The target was a bacterial rubredoxin-like domain-containing protein.

Target sequence: MWYCRVCGLEYDYSPWGGDERTPDHSICECCGIEFGYEDHTISSTRNYRQQWLSAGSKWFDPKRRPNNWDVSSQLGQVPISYR

Starting antibody Fv, numbered sequentially along its heavy (H:) and light (L:) chains: VH: EVQLVESGGGLIQPGGSLRLSCAASGLTLEFNPISWVRQAPGKGLEWVSVILDEGYTYYADSVKGRFTISRDNSKNTLYLQMNSLRAEDTAVYYCARGSQLKNSWGQGTLVTVSS VL: DIQMTQSPSSLSASVGDRVTITCQASQDIGRYLNWYQQKPGKAPKLLIYDASRLHTGVPSRFSGSGSGTDFTFTISSLQPEDIATYYCQQKSGERRTFGQGTRLEIK

All structures and outcomes described here were predicted by computation, and none was measured in an experiment.

The first variant, H:L52Y in CDR-H2, was far less likely to bind than the starting design, by the model. H:Leu52 had rested against the target's Tyr37 and His40 (target residues carry no prefix). The tyrosine version could not be placed reliably, so there were no new contacts to compare. The larger, stiffer side chain may not have fitted beside this target loop. The starting design remained the incumbent.

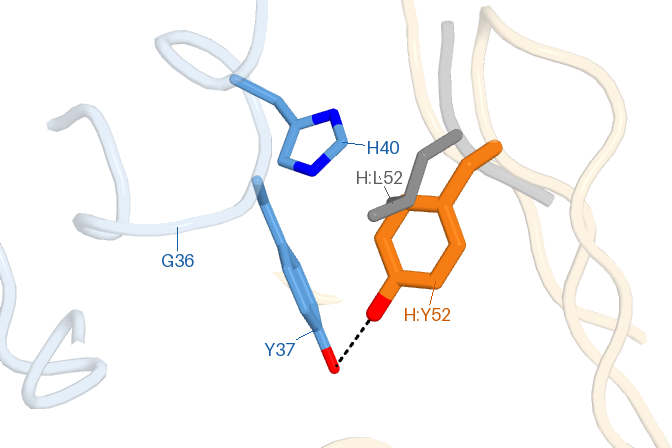
H:L52Y near target Gly36, Tyr37 and His40, with the old side chain in gray, the new one in orange and target residues in blue. Each close-up shows one of several predicted models, with close polar atoms joined by dashes; the text follows the consensus of the predictions, so the two can differ.

L:E94Y, in CDR-L3, raised the predicted likelihood of binding and became the incumbent. L:Glu94 had lain against His25 and Tyr37, with a hydrogen bond from its backbone to Tyr37. The tyrosine kept these contacts, extended its packing to Pro23 and Gly36, and hydrogen-bonded to the Gly36 backbone. A patch of rings and exposed backbone probably suited a hydroxyl-bearing aromatic better than a carboxylate. The heavy chain also gained hydrogen bonds from H:Ser99 to Glu34 and from H:Lys102 to the Gly32 backbone, along with a salt bridge from that lysine to Glu38.

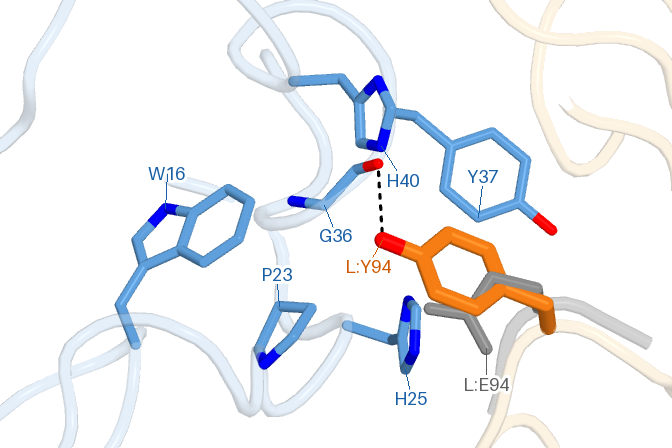
L:E94Y among target Pro23, His25, Gly36 and Tyr37.

With H:E54D in CDR-H2, the model rated the design more likely to bind, and the swap was carried forward with L:E94Y. The glutamate had packed against Thr41, whereas the aspartate sat against His40 and hydrogen-bonded to it. Neighbouring H:Asp53 gained contact with His40 and a bond to the Thr41 backbone, and the backbone of H:Phe31 bonded to Ser44. In exchange, H:Leu52 left Tyr37, H:Tyr56 left His40, and H:Ser99 lost its bond to Glu34. Since the charge was unchanged, the benefit probably came from the shorter side chain placing it better.

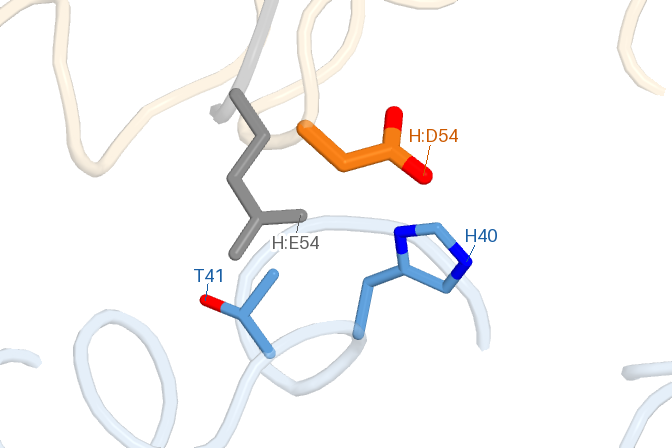
H:E54D beside target His40 and Thr41.

The CDR-L3 swap L:K91S made binding less likely in the model. L:Lys91 had donated a hydrogen bond to the backbone of His25, a residue the serine only grazed. Also lost were the salt bridge from H:Arg97 to Glu38, the bond from L:Arg31 to Tyr13 and the packing of L:Asp50 against Ser26. Serine can donate a hydrogen bond too, but it apparently lacked the reach to do so here.

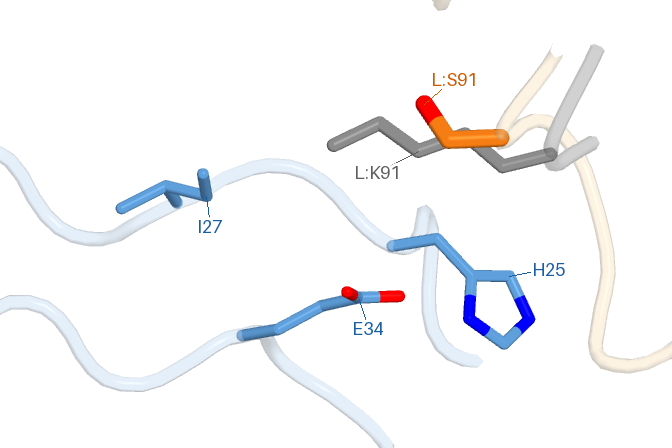
L:K91S with target His25, Ile27 and Glu34.

H:S99H, in CDR-H3, was predicted to be less likely to bind than the incumbent. H:Ser99 had nestled against Glu34 and hydrogen-bonded to Glu38. The histidine touched Glu34 and Tyr37 but did not make the Glu38 bond. Farther off, H:Phe31 lost its bond to Ser44 and H:Asp53 lost contacts with Thr41, while H:Asp53 and L:Tyr94 formed new ones with His40. The added packing seemed poor compensation for the polar contacts given up.

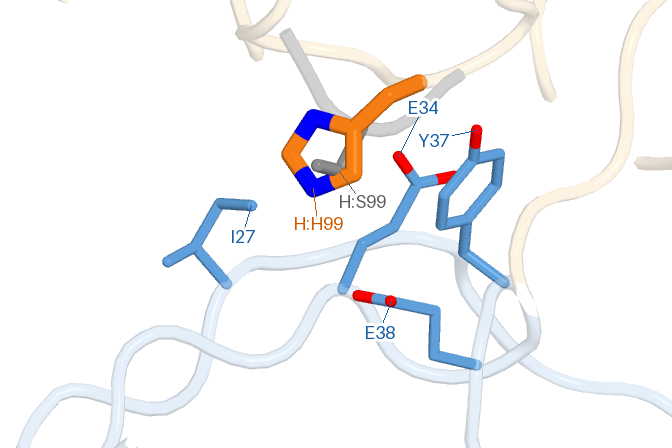
H:S99H near target Glu34, Tyr37 and Glu38.

Leucine at the same position, H:S99L, also lowered the modelled chance of binding. It kept the contact with Glu34, but its side chain could not hydrogen-bond to Glu38, and the salt bridge from H:Arg97 to Glu38 disappeared as well. A purely hydrocarbon group was probably a poor neighbour for these acidic residues, whose charges need polar partners once water is displaced.

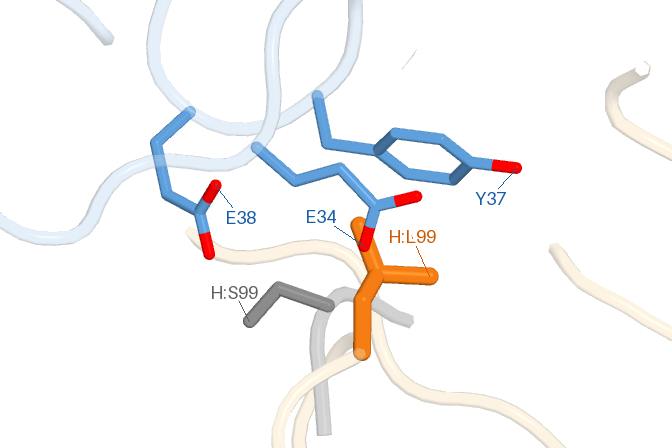
H:S99L alongside target Glu34, Tyr37 and Glu38.

The variant H:N32R, in CDR-H1, came out far less likely to bind by the model. Its local contacts did not explain this: the asparagine had only brushed Glu38 and Asn47, while the arginine formed a salt bridge with Glu38 and hydrogen bonds to Asn47 and Gln51. The cost may have lain elsewhere, since H:Asp53 lost packing and a hydrogen bond with Thr41, and H:Ser99 came away from Glu34. Even there the picture was mixed, as H:Asp53 and L:Arg96 gained other contacts.

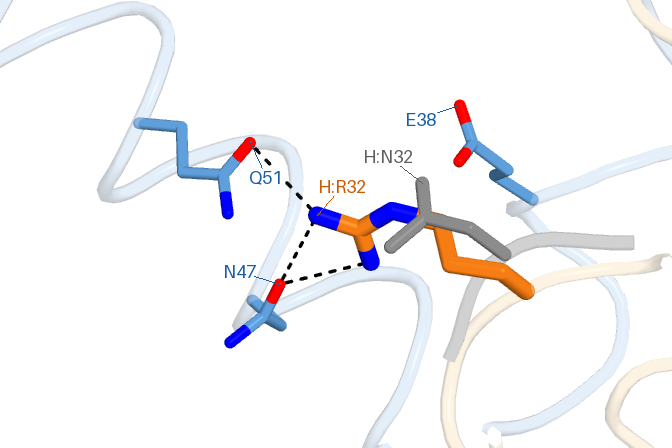
H:N32R with target Glu38, Asn47 and Gln51.

Binding was predicted to be less likely after L:R96H in CDR-L3. L:Arg96 had formed a salt bridge with Glu34 and a hydrogen bond to Tyr37. Histidine kept a bond to Tyr37 and added packing against it, but this shorter, mostly neutral residue did not preserve the salt bridge. H:Ser99 also left Glu34, and H:Asp53 lost its bond to the Thr41 backbone. The result suggested that a positive charge within reach of Glu34 was worth more than extra contact with Tyr37.

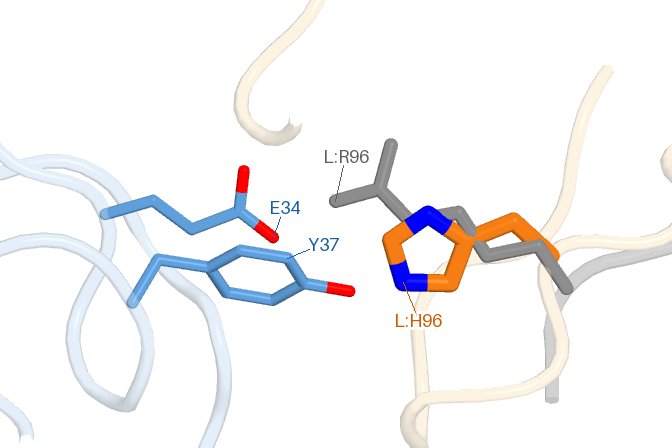
L:R96H beside target Glu34 and Tyr37.

H:S99Y, in CDR-H3, left the design about as likely to bind as before, by the model, and was not carried forward. Like histidine and leucine, tyrosine gave up the serine's bond to Glu38. Unlike them, it reached past Glu34 to pack against Ile27 and Phe60 and to hydrogen-bond to the Gly32 backbone. Meanwhile H:Arg97 lost its salt bridge to Glu38, and H:Leu101 lost contact with Ile27. The gains plausibly balanced the losses, so bulk alone did not account for the earlier results at this position.

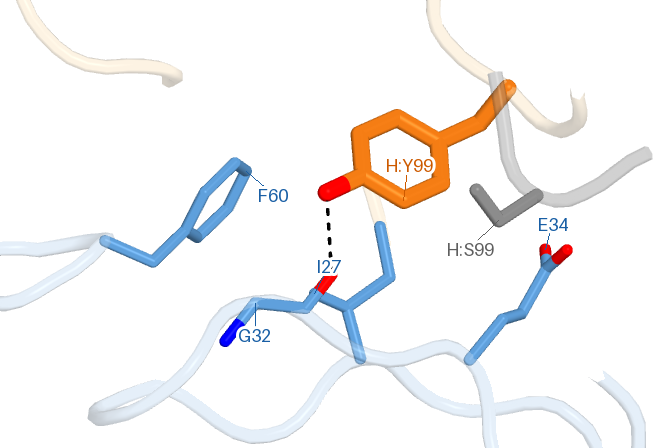
H:S99Y with target Ile27, Gly32, Glu34 and Phe60, the old binder superimposed on the new pose.

For H:L52P in CDR-H2, the predicted likelihood of binding fell sharply. In the incumbent, H:Leu52 no longer made any consistent contact with the target, and the proline only skimmed Gly36 and Tyr37. The larger changes were next door: H:Asp53 took up contacts with Tyr37 and Glu38 while losing its bond to His40 and its packing against Thr41. H:Phe31 also lost its bond to Ser44. Proline restricts the backbone and lacks an amide hydrogen, so it may have reshaped a loop that the leucine had helped to hold in place.

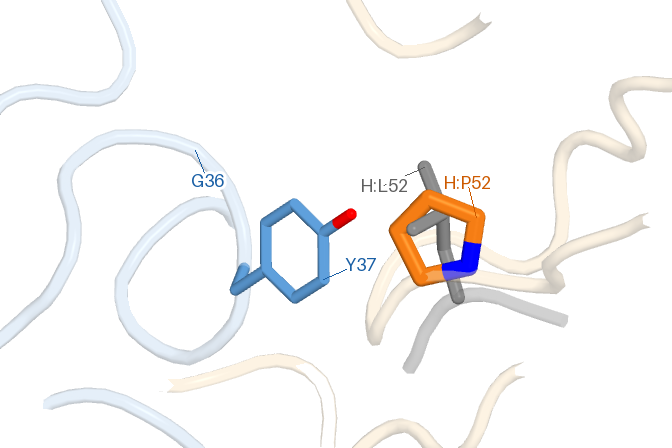
H:L52P near target Gly36 and Tyr37.

H:G98L added a side chain in CDR-H3, and the model judged the variant less likely to bind. The glycine had made only marginal contact with Tyr37, to which the leucine's backbone now hydrogen-bonded. Other contacts appeared, including H:Gln100 with Ile27 and H:Lys102 with Gln51, but H:Asp53 lost its hydrogen bonds to Thr41 and H:Phe31 its bond to Ser44. Making room for leucine may have shifted how the heavy chain sat on the target.

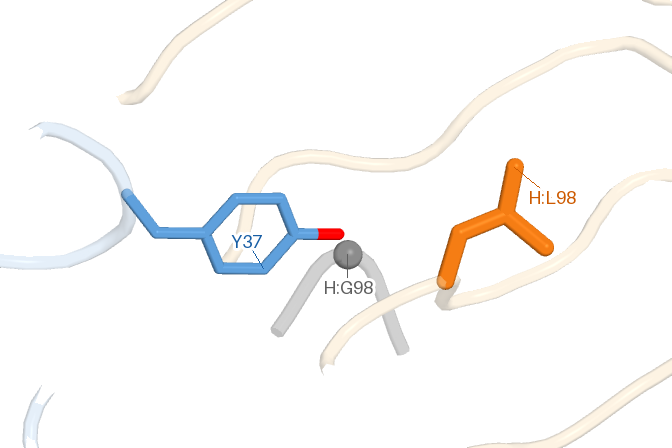
H:G98L beside target Tyr37.

The CDR-H1 swap H:N32Y made no appreciable difference to the predicted chance of binding, so the incumbent kept its asparagine. The tyrosine packed against Glu38 and hydrogen-bonded to Asn47, residues that H:Asn32 had scarcely reached, and the rest of the interface was unchanged. Why these contacts brought no benefit was unclear. The position evidently had room for a large residue, which suggested that arginine's penalty came from its charge or the rearrangement around it.

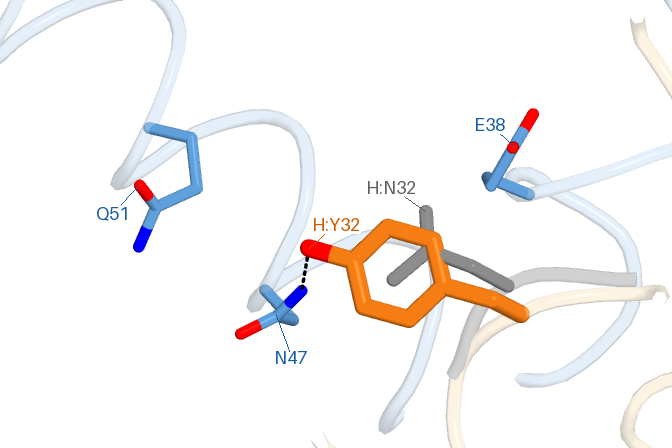
H:N32Y near target Glu38, Asn47 and Gln51.

L:G93F, in CDR-L3, gave a design that was less likely to bind in the model. Glycine and phenylalanine both made only glancing contact with His25, so the ring found no real partner. H:Asp53 lost contacts with Thr41 and H:Phe31 its bond to Ser44, although H:Ser99 gained a bond to Glu34 and L:Arg96 gained packing against Tyr37. The local contacts offered no explanation, but the loop may have needed glycine's flexibility next to L:Tyr94.

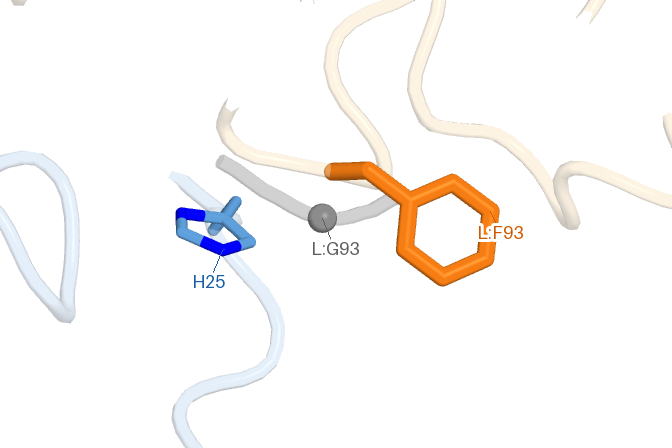
L:G93F next to target His25.

With H:F31I in CDR-H1, the modelled likelihood of binding dropped. H:Phe31 had spread across the helical residues Ser43, Ser44 and Asn47, with its backbone bonded to Ser44. Isoleucine retained only the contact with Asn47. The bond from H:Asp53 to the Thr41 backbone and the salt bridge from H:Arg97 to Glu38 were lost too. A broad, flat ring appeared to cover this helical surface in a way that a branched hydrophobic residue could not.

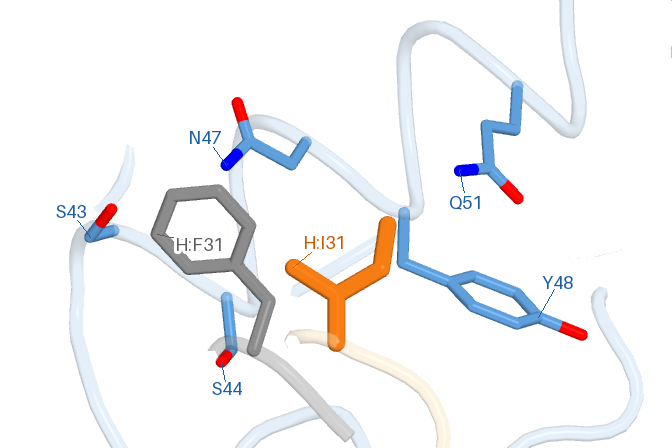
H:F31I with target Ser43, Ser44 and Asn47.

L:Y94F removed the hydroxyl from the CDR-L3 tyrosine and left the variant less likely to bind than the incumbent, by the model. Phenylalanine still lay against Pro23, His25, Gly36 and Tyr37, but it could not hydrogen-bond to the Gly36 backbone. Elsewhere, L:Arg96 gained packing against Tyr37 and H:Phe31 lost its bond to Ser44. Because the ring's contacts were preserved, the comparison pointed to the hydroxyl as part of the value of L:Tyr94.

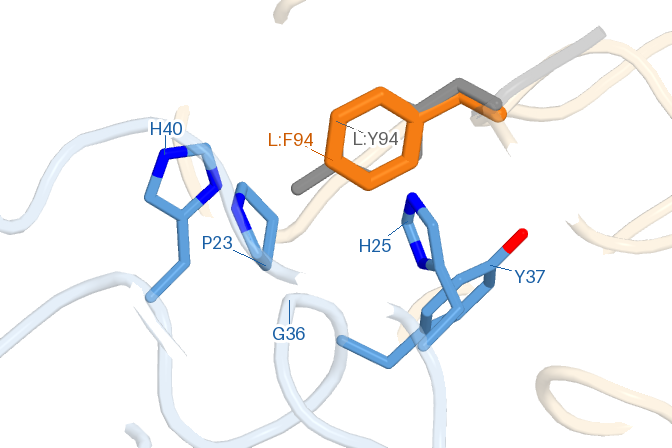
L:Y94F among target Pro23, His25, Gly36 and Tyr37.

H:L101V, in CDR-H3, was more likely to bind according to the model, and it joined L:E94Y and H:E54D in the incumbent. Leucine and valine both packed against Ile27, and the only new contact was a hydrogen bond from H:Ser99 to Glu34. The shorter, beta-branched valine may have let the loop settle more favorably while keeping its hydrophobic partner, though the contacts gave limited evidence for this.

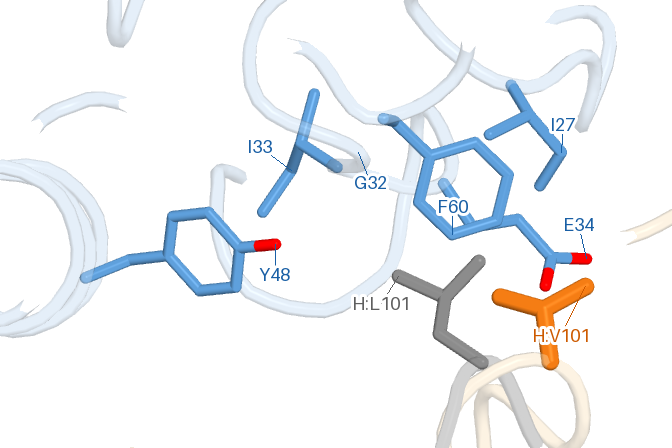
H:L101V near target Ile27, Glu34, Tyr48 and Phe60.

H:K102R kept a positive charge in CDR-H3, and the model found it far less likely to bind than the new incumbent. H:Lys102 had lain against Tyr48 and hydrogen-bonded to the Gly32 backbone. Arginine did neither and made only faint contact with Gln51. H:Phe31, H:Asp53 and H:Ser99 lost contacts with Ser44, Thr41 and Glu34 respectively, which new light-chain contacts with His25 and His40 did not offset. The site probably accommodated lysine's compact amine but not the wide, planar tip of arginine.

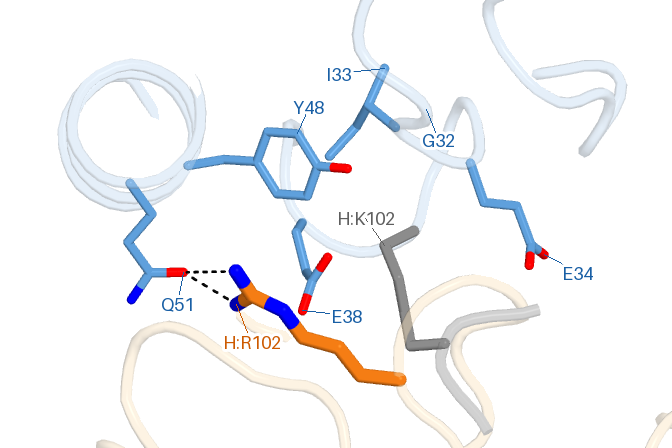
H:K102R with target Gly32, Tyr48 and Gln51.

When H:G98L was made on the incumbent carrying H:Val101, binding was predicted to be far less likely. This time the leucine, like the glycine, hardly reached Tyr37. The hydrogen bonds from H:Phe31 to Ser44 and from H:Asp53 to Thr41 were again lost, as was that from H:Ser99 to Glu34. Similar losses in both backgrounds supported the inference that CDR-H3 relied on glycine's small size or backbone freedom here.

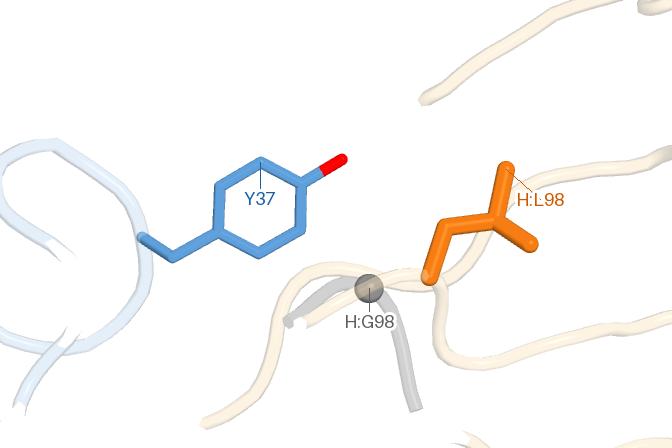
H:G98L in the H:Val101 background, beside target Tyr37.

The best design overall carried H:E54D/H:L101V/L:E94Y and was far more likely to bind than the starting design, by the model. Its interface was predicted with confidence.

Final design: VH: EVQLVESGGGLIQPGGSLRLSCAASGLTLEFNPISWVRQAPGKGLEWVSVILDDGYTYYADSVKGRFTISRDNSKNTLYLQMNSLRAEDTAVYYCARGSQVKNSWGQGTLVTVSS VL: DIQMTQSPSSLSASVGDRVTITCQASQDIGRYLNWYQQKPGKAPKLLIYDASRLHTGVPSRFSGSGSGTDFTFTISSLQPEDIATYYCQQKSGYRRTFGQGTRLEIK

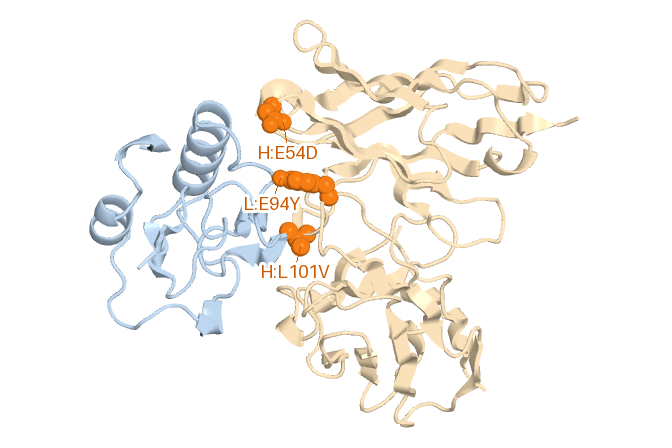
The whole final complex, with the target in pale blue, the binder in pale orange and the side chains changed by H:E54D/H:L101V/L:E94Y as orange spheres.

Against this target, the predictions favored aromatic residues on two surfaces: L:Tyr94 over Pro23, His25, Gly36 and Tyr37, with its hydroxyl bonded to the backbone, and H:Phe31 across the helix at Ser43, Ser44 and Asn47. They favored short acidic side chains, H:Asp53 and H:Asp54, along His40, Thr41 and Ser44, although H:Asp53 was never itself varied. The acidic Glu34 and Glu38 were met by long positive side chains, L:Lys91, L:Arg96 and the untested H:Arg97, with serine at H:99, where tyrosine did about as well. A compact valine at H:101 suited Ile27, and lysine at H:102 suited the site formed by Gly32 and Tyr48.

The predictions argued against arginine at H:32 or H:102, tyrosine or proline in place of H:Leu52, histidine or leucine at H:99, and bulky replacements for H:Gly98 or L:Gly93. Shortening L:Lys91 or L:Arg96, or removing the ring of H:Phe31 or the hydroxyl of L:Tyr94, was also disfavored. New local contacts were often insufficient, and many variants that the model rated less likely to bind had disturbed the heavy chain's hydrogen bonds to Thr41 and Ser44, which made those bonds worth checking after any swap.